Nanobody designs against exodeoxyribonuclease III

The target is exodeoxyribonuclease III from Pseudomonadota: MKLATWNVNSLTVRIGQVEDWIKKSQPDLLLLQETKQENIKFPHEAISALGYHAIHNGQKTYNGVAIISKYELFDIQNNIPDFEDEQKRLIAATINTDYGKIRIVCVYVPNGQSVDSEKYHYKLDWLKHFTLWLKNEMVSFPDIIIAGDFNIAPQDIDCHDPEAWKNNILVSPKEREAFQKIIDLGLSDNFRVINPSEIQYSWWDYRMAGFRRNLGMRIDHILTNNNITDKTTNSVIDKEPRKSERPSDHTPVIIEF

The starting nanobody, numbered sequentially along its chain, is: QVQLVESGGGVVQPGRSLRLSCAASGFTFSSKRMGWYRQAPGKQRELVARISADGDIPNYADSVKGRFTISRDNSKNTMYLQMNSLKPEDTAVYYCAATPGKGGSLGYAYWGQGTQVTVSS

Predicted complex (target, then binder):
């Protein structure tokens, strides 16, 4: 199976690039973040024409998450239960495969803006509630994949300049501790398990020729339980879409299992 | 103290075989996912093969599928790599690695010192 996650930074702008990528890559699952569309605007007909099912939890202008799947999607969950939040940052579903039942969780973790801002405290609170919910989800779904934009570079190898970024947003100790608590539930960072010393990023600022200068961060992740991690044969970052005319600032992240 | 010690490297002609061993101590071996990695001069360290903690699920890089076999003996705290039909492009330092635990991980926590494998005519 091939699963990818991609923060598209507006699906209205990038639907053509998404269609092209699906045609070339032929994923079984594609998880999107920052769709920036209300549910009524989601291009279900375009996705269905490619032979895929889709679910979307979106809002106007900001946020929005989707699951695009060759498999029928069951047990759909929008947002974190028991956490009152207007922001559309989580969608989960269950698929039935030849490998058995798999829970798929698509996330767009808050960016946090800057350390000690109100948005930073919201990010940490969101991560706390997400982790509590995920712990229970993993009891119900022993085979689980969590993928999306985590807005956290887990280790210094995941940051182009860890000295300059030290204690800043995306790499702050509290963000990394929150990410580690998710890992401690029994999840693995597949890119790093497969590629222990590879220096690759999934996001580059649009400004200052960040992509050309490779001034990036690895903040888009695919986390899996032990059974799926053990079966994972490949984990890659596909940088080709970042070379497009109006690219997202993120690029697809892929596992094969 | 955690130790991973590779052995069995050497210089061989193309088409020959080698068997690498990784002896582990200082941790619960049967609880760790294990792997073999290699690094050629001027290249990044790359995956060769991985094996689940119980030994039931091996995985191989495409470049070595059908030629290499990973295994482990949890009673001896040892992982193996049988390398058949060796090619010049297999020339590298080979490292064994272990995850920090049976639970989740951000990658491998423990690495051996490496053993040189050289395939030349």
């Amino acid at each position: 199976m091939k699963l990818a996650t991609w923060n598209v930074n507006s699906l209205t702008v990038r639907i053509g690039q998404v269609e092209d990528w699906i045609k070339k890559s032929q994923p079984d699952l594609l998880l999107l973040q920052e769709t920036k569309q209300e549910n009524i605007k989601f291009p279900h007909e375009a996705i269905s024409a490619l032979g895929y099912h889709a679910i979307h939890n979106g809002q106007k202008t900001y946020n929005g998450v989707a699951i695009i799947s060759k498999y029928e999607l069951f047990d759909i969950q929008n947002n974190i239960p028991d956490f009152e939040d207007e922001q559309k940052r989580l969608i989960a579903a269950t698929i039935n495969t030849d490998y058995g039942k798999i829970r798929i969780v698509c996330v767009y973790v808050p960016n946090g803006q800057s350390v000690d801002s109100e948005k930073y405290h919201y990010k940490l609170d969101w991560l706390k509630h997400f982790t509590l919910w995920l712990k229970n989800e993993m009891v119900s779904f022993p085979d689980i994949i969590i993928a999306g934009d985590f807005n956290i570079a887990p280790q210094d190898i995941d940051c182009h300049d860890p000295e300059a970024w030290k204690n800043n947003i995306l790499v702050s100790p509290k963000e990394r501790e929150a990410f580690q608590k998710i890992i401690d539930l029994g999840l693995s960072d597949n890119f790093r398990v497969i590629n222990p010393s590879e220096i690759q990023y999934s996001w580059w600022d649009y400004r200052m020729a960040g992509f050309r200068r490779n001034l990036g961060m690895r903040i888009d992740h695919i986390l899996t339980n032990n059974n799926i991690t053990d079966k994972t044969t490949n984990s890659v970052i596909d940088k080709e879409p970042r070379k497009s005319e109006r690219p997202s600032d993120h690029t697809p992240v892929i596992i094969e299992f | 103290q955690v130790q991973l010690v590779e052995s069995g490297g050497g210089v061989v002609q193309p088409g020959r075989s080698l068997r690498l061993s990784c002896a582990a101590s200082g941790f619960t071996f049967s609880s760790k996912r294990m792997g073999w990695y290699r690094q050629a001069p001027g290249k990044q360290r790359e995956l060769v093969a991985r094996i689940s903690a119980d030994g039931d699920i091996p995985n191989y890089a495409d470049s070595v599928k059908g030629r290499f076999t990973i295994s482990r003996d949890n009673s001896k705290n040892t992982m193996y790599l049988q390398m058949n039909s060796l090619k010049p492009e297999d020339t590298a330092v080979y490292y064994c690695a272990a995850t920090p635990g049976k639970g989740g991980s951000l990658g491998y926590a423990y690495w051996g010192q490496g053993t040189q494998v050289t395939v030349s005519s």

Every structure and binding effect described here is a computed prediction rather than a measurement.

Design 1. We begin with two binder mutations, I57Y and K102P. In CDR2, I57 rests against target D230 and K231, while in CDR3 the K102 backbone hydrogen-bonds to target N226. The pair ranks worse than the start, which remains the running best. No reliable binding pose emerges. Proline may restrict the CDR3 backbone, but this design alone cannot separate the two mutations.

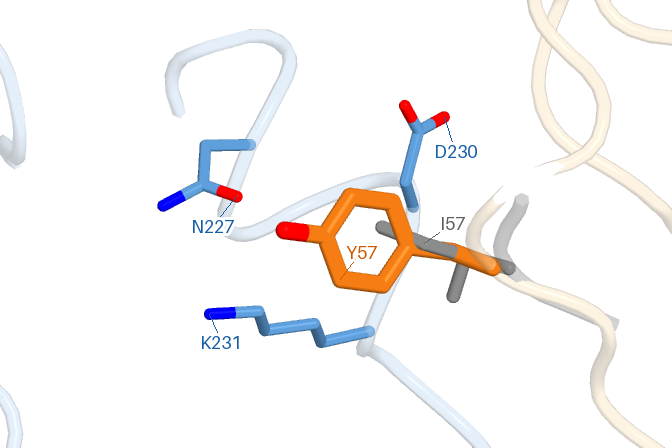
I57Y beside target N227, D230 and K231, with the old side chain gray, the new one orange and target residues blue. Each close-up shows one of several predicted models, with close polar atoms joined by dashes; the description keeps to bonds found in a majority of the models.

Design 2. G104S replaces a CDR3 glycine that only grazes target I183, G186, L187 and S188. The calculation disfavors it. The variant cannot be placed with confidence, so we can only guess that serine costs the loop flexibility without adding a useful contact.

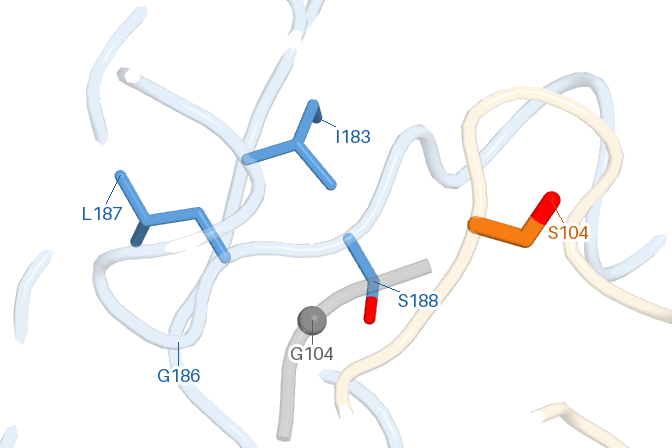
G104S, laid onto the earlier design's pose, near target I183, G186, L187 and S188.

Design 3. Now take N59E in CDR2, where asparagine hydrogen-bonds to the backbone of target D230 and lies against T233. This design ranks far worse, and its pose is uncertain. Glutamate lacks the amide's hydrogen-bond donor and would bring negative charge close to D230, either of which could be costly.

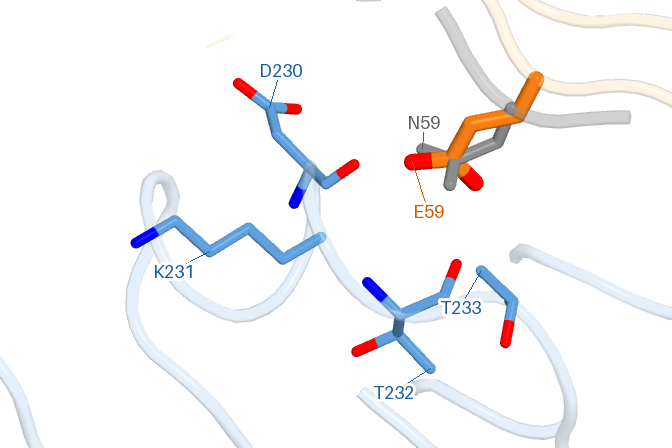
N59E with target D230, K231, T232 and T233.

Design 4. S105W changes a CDR3 serine whose backbone hydrogen-bonds to target L187, S188 and D189. The mutation is predicted to be harmful. We have no dependable pose to inspect, but a bulky indole may prevent the close approach that backbone pairing needs.

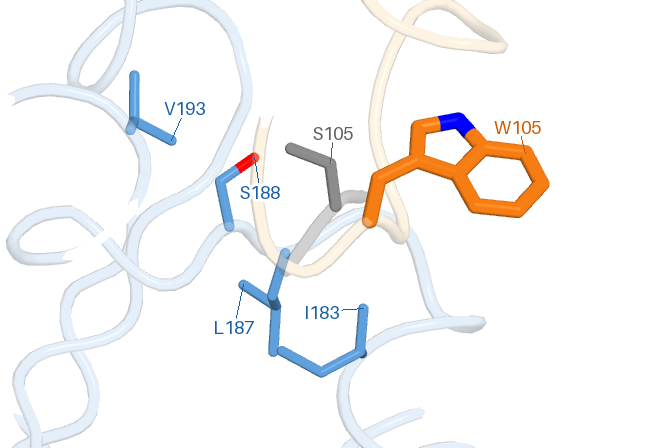
S105W with target I183, L187, S188 and V193.

Design 5. Here I57Y comes alone, replacing the isoleucine against target D230 and K231. It is predicted to be harmless, ranking about level with the start, which we keep. Tyrosine touches the same two residues, so its ring seems an adequate substitute. That points toward K102P, alone or in combination, as the problem in design 1.

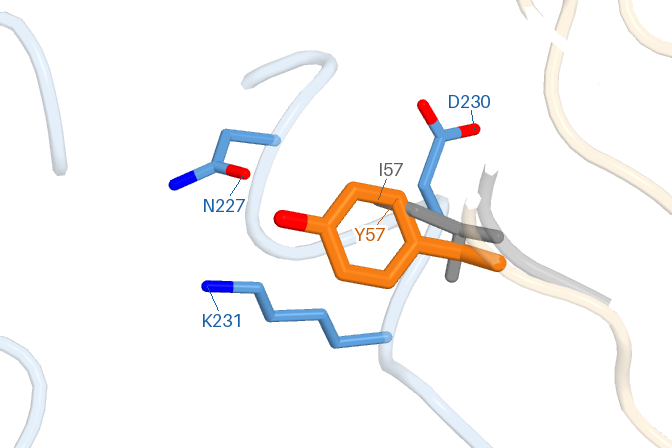
I57Y with target N227, D230 and K231.

Design 6. Next, R50H is paired with G107I. R50 in CDR2 lies across target V193 and I194 and hydrogen-bonds to the backbones of T229 and T232, while G107 in CDR3 just brushes target R192 and V193. The design is predicted to bind worse, and its placement is unresolved. Histidine may fall short of arginine's reach, or isoleucine may crowd the loop.

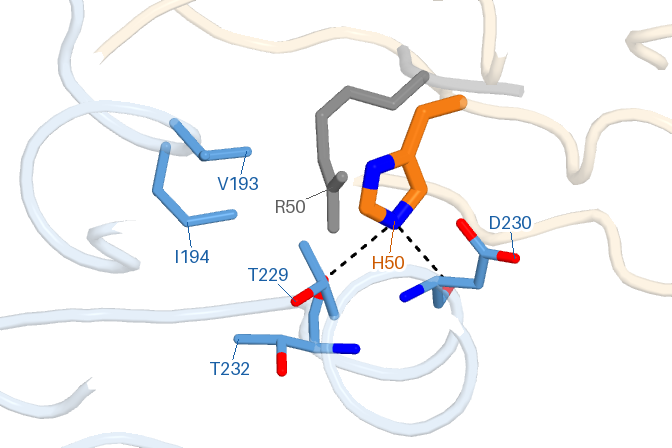
R50H with target V193, I194, T229, D230 and T232.

Design 7. D56S alters a CDR2 aspartate that has no persistent contact with the target. It ranks better and becomes the running best. Serine makes no lasting contact either, and binder Q44 loses its packing against target E198, so the contacts do not explain the gain.

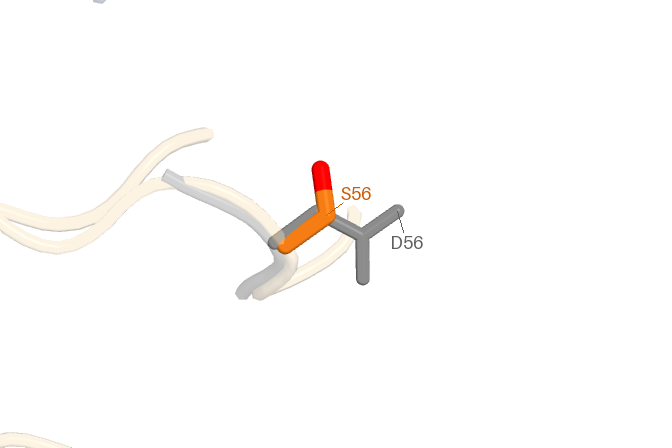
D56S, with no target residue close enough to draw.

Design 8. Carrying D56S forward, we come to R33S in CDR1. In the running best, R33 forms a salt bridge with target D230, hydrogen-bonds to N226 and leans on T229. The ranking is essentially unchanged, and we keep arginine. Serine hydrogen-bonds to D230, while binder R50 loses its packing against target V193. A small polar partner for D230 may therefore be enough here.

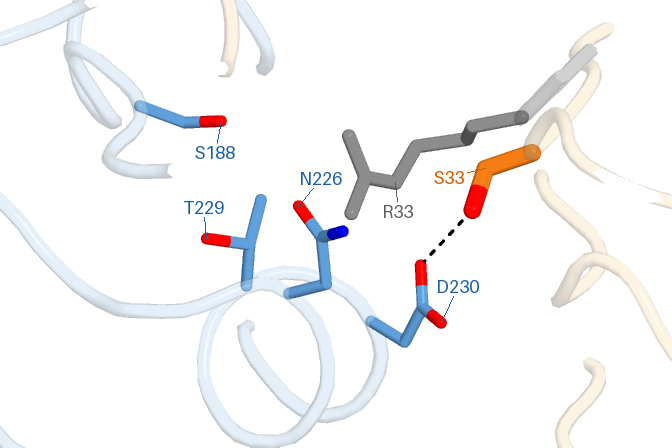
R33S with target S188, N226, T229 and D230.

Design 9. I57N revisits the isoleucine that covers target D230 and K231. The modelled interface deteriorates. Asparagine still touches D230 but loses K231. Since isoleucine and tyrosine both reach that lysine and rank similarly, the position probably benefits from a broad nonpolar surface.

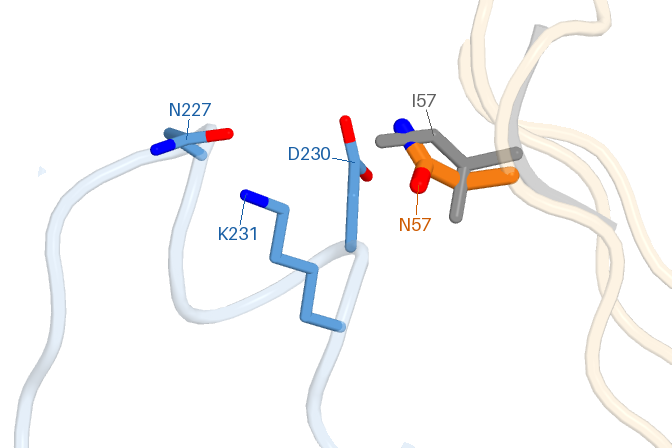
I57N with target N227, D230 and K231.

Design 10. With N59D, we replace the asparagine hydrogen-bonded to the backbone of target D230. The calculation strongly disfavors this design and finds no trustworthy pose. Aspartate is nearly the size of asparagine yet fares like glutamate, which suggests that the charge or the lost donor matters more than length.

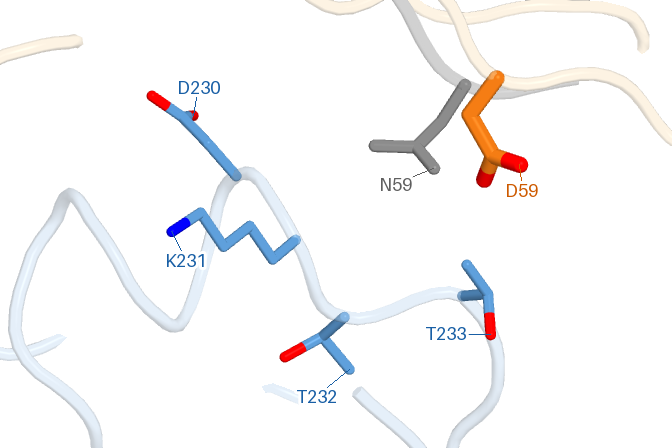
N59D with target D230, K231, T232 and T233.

Design 11. N59Y and G104I come together. N59 bonds to the target's D230 backbone, and G104 lightly skims target I183, G186, L187, S188 and N226. Predicted binding is far worse, with no well-defined arrangement of the complex. Losing the amide would fit the other results at position 59, although a branched side chain at 104 could also contribute.

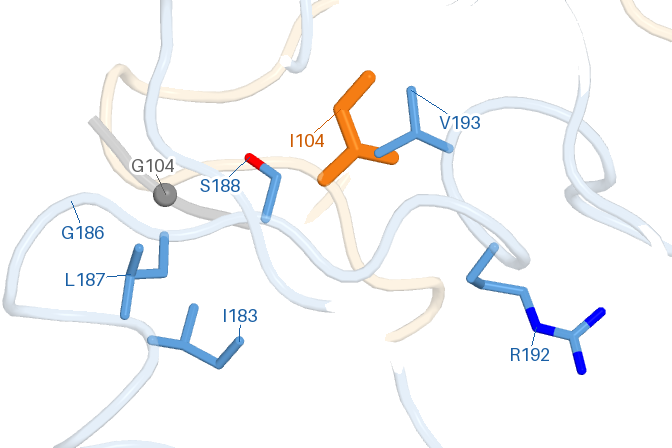
G104I, laid onto the earlier design's pose, near target I183, G186, L187, S188, R192 and V193.

Design 12. Consider S31D with Y108F. S31 in CDR1 has no consistent target contact, and Y108 in CDR3 sits against target V193. The pair is favored by the calculation, and both mutations join the running best. D31 also has no steady partner, and F108, lacking the hydroxyl, only grazes V193. These contacts offer no clear reason, and neither mutation can be credited alone.

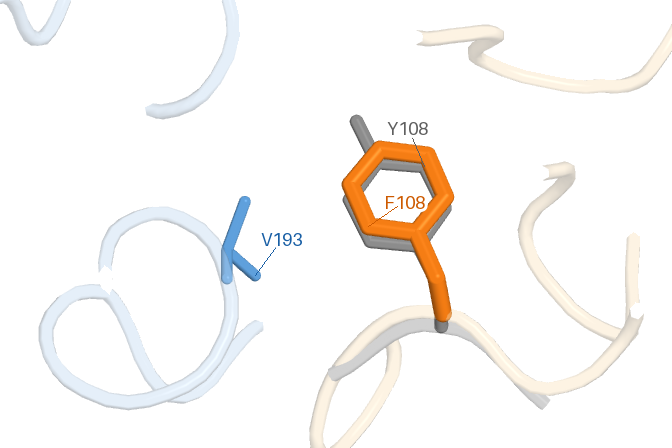
Y108F with target V193.

Design 13. G104Y returns to the glycine in faint contact with target I183, G186, L187, S188 and N226. The modelled interface improves, giving a new running best. Tyrosine packs against target S188, V193, T229 and D230 and hydrogen-bonds to D230, while its backbone bonds to N226. Its binder neighbors adjust: R33 shifts its packing from target T229 to N226 and D230, S52 leaves D230, and S105 loses its backbone bond to L187. A long ring with a polar tip probably spans this patch in a way that serine and isoleucine cannot.

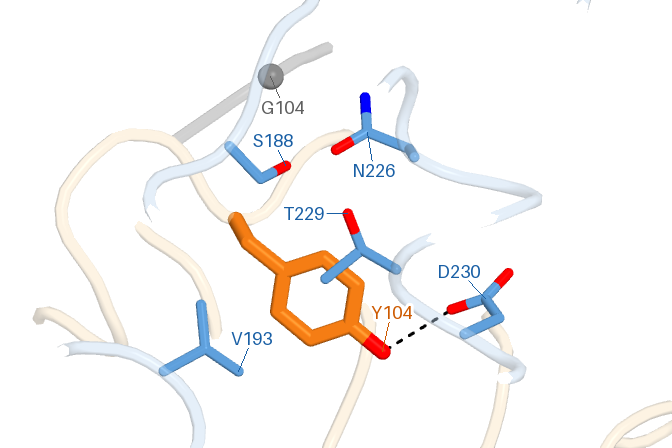
G104Y, with the old binder laid onto the new pose, near target S188, V193, N226, T229 and D230.

Design 14. R50F replaces the arginine that rests on target V193 and hydrogen-bonds to the T229 and T232 backbones. It is predicted to be very harmful, and no convincing pose is found. Phenylalanine offers packing surface but cannot donate those hydrogen bonds, so arginine's reach and polar tip likely matter.

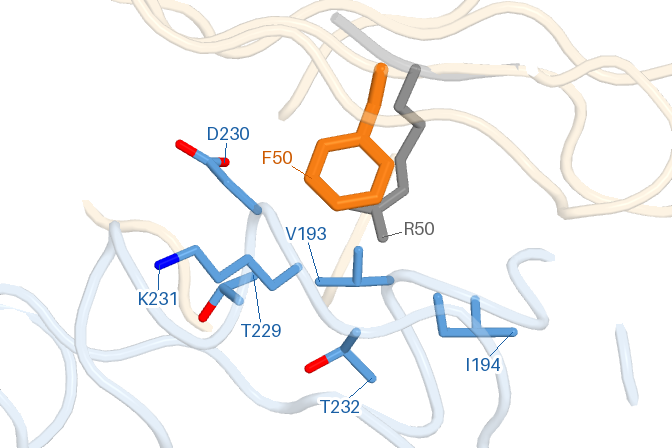
R50F with target V193, I194, T229, D230, K231 and T232.

The best overall is design 13, which carries S31D, D56S, G104Y and Y108F, ranks far better than the start and has a confidently predicted interface: QVQLVESGGGVVQPGRSLRLSCAASGFTFSDKRMGWYRQAPGKQRELVARISADGSIPNYADSVKGRFTISRDNSKNTMYLQMNSLKPEDTAVYYCAATPGKGYSLGFAYWGQGTQVTVSS

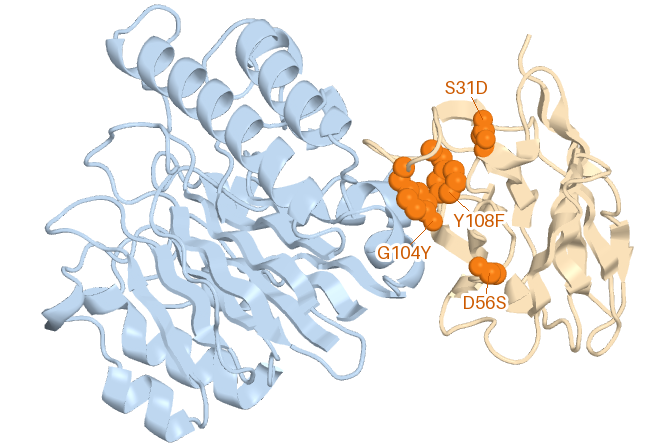
The whole final complex, with the target pale blue, the binder pale orange and side chains that differ from the start as orange spheres.

So what does this target want from a binder? The predictions favor hydrogen-bond donors facing its backbone at T229, D230 and T232, supplied by binder R50 and N59. They favor tyrosine at binder position 104, combining packing with a bond to target D230, and a sizeable, largely nonpolar side chain at 57. Position 33 accepts arginine or serine.

In CDR3, the small S105 pairs with the target's D189 backbone, and L106 meets target Q155, F179 and I183. Framework residues Y37, R45, L47 and W111 engage target V193, I194, P196 and S197, although neither they nor L106 are varied here.

The predictions argue against acids at binder position 59, phenylalanine at 50, asparagine at 57, serine at 104, tryptophan at 105 and, less certainly, proline at 102.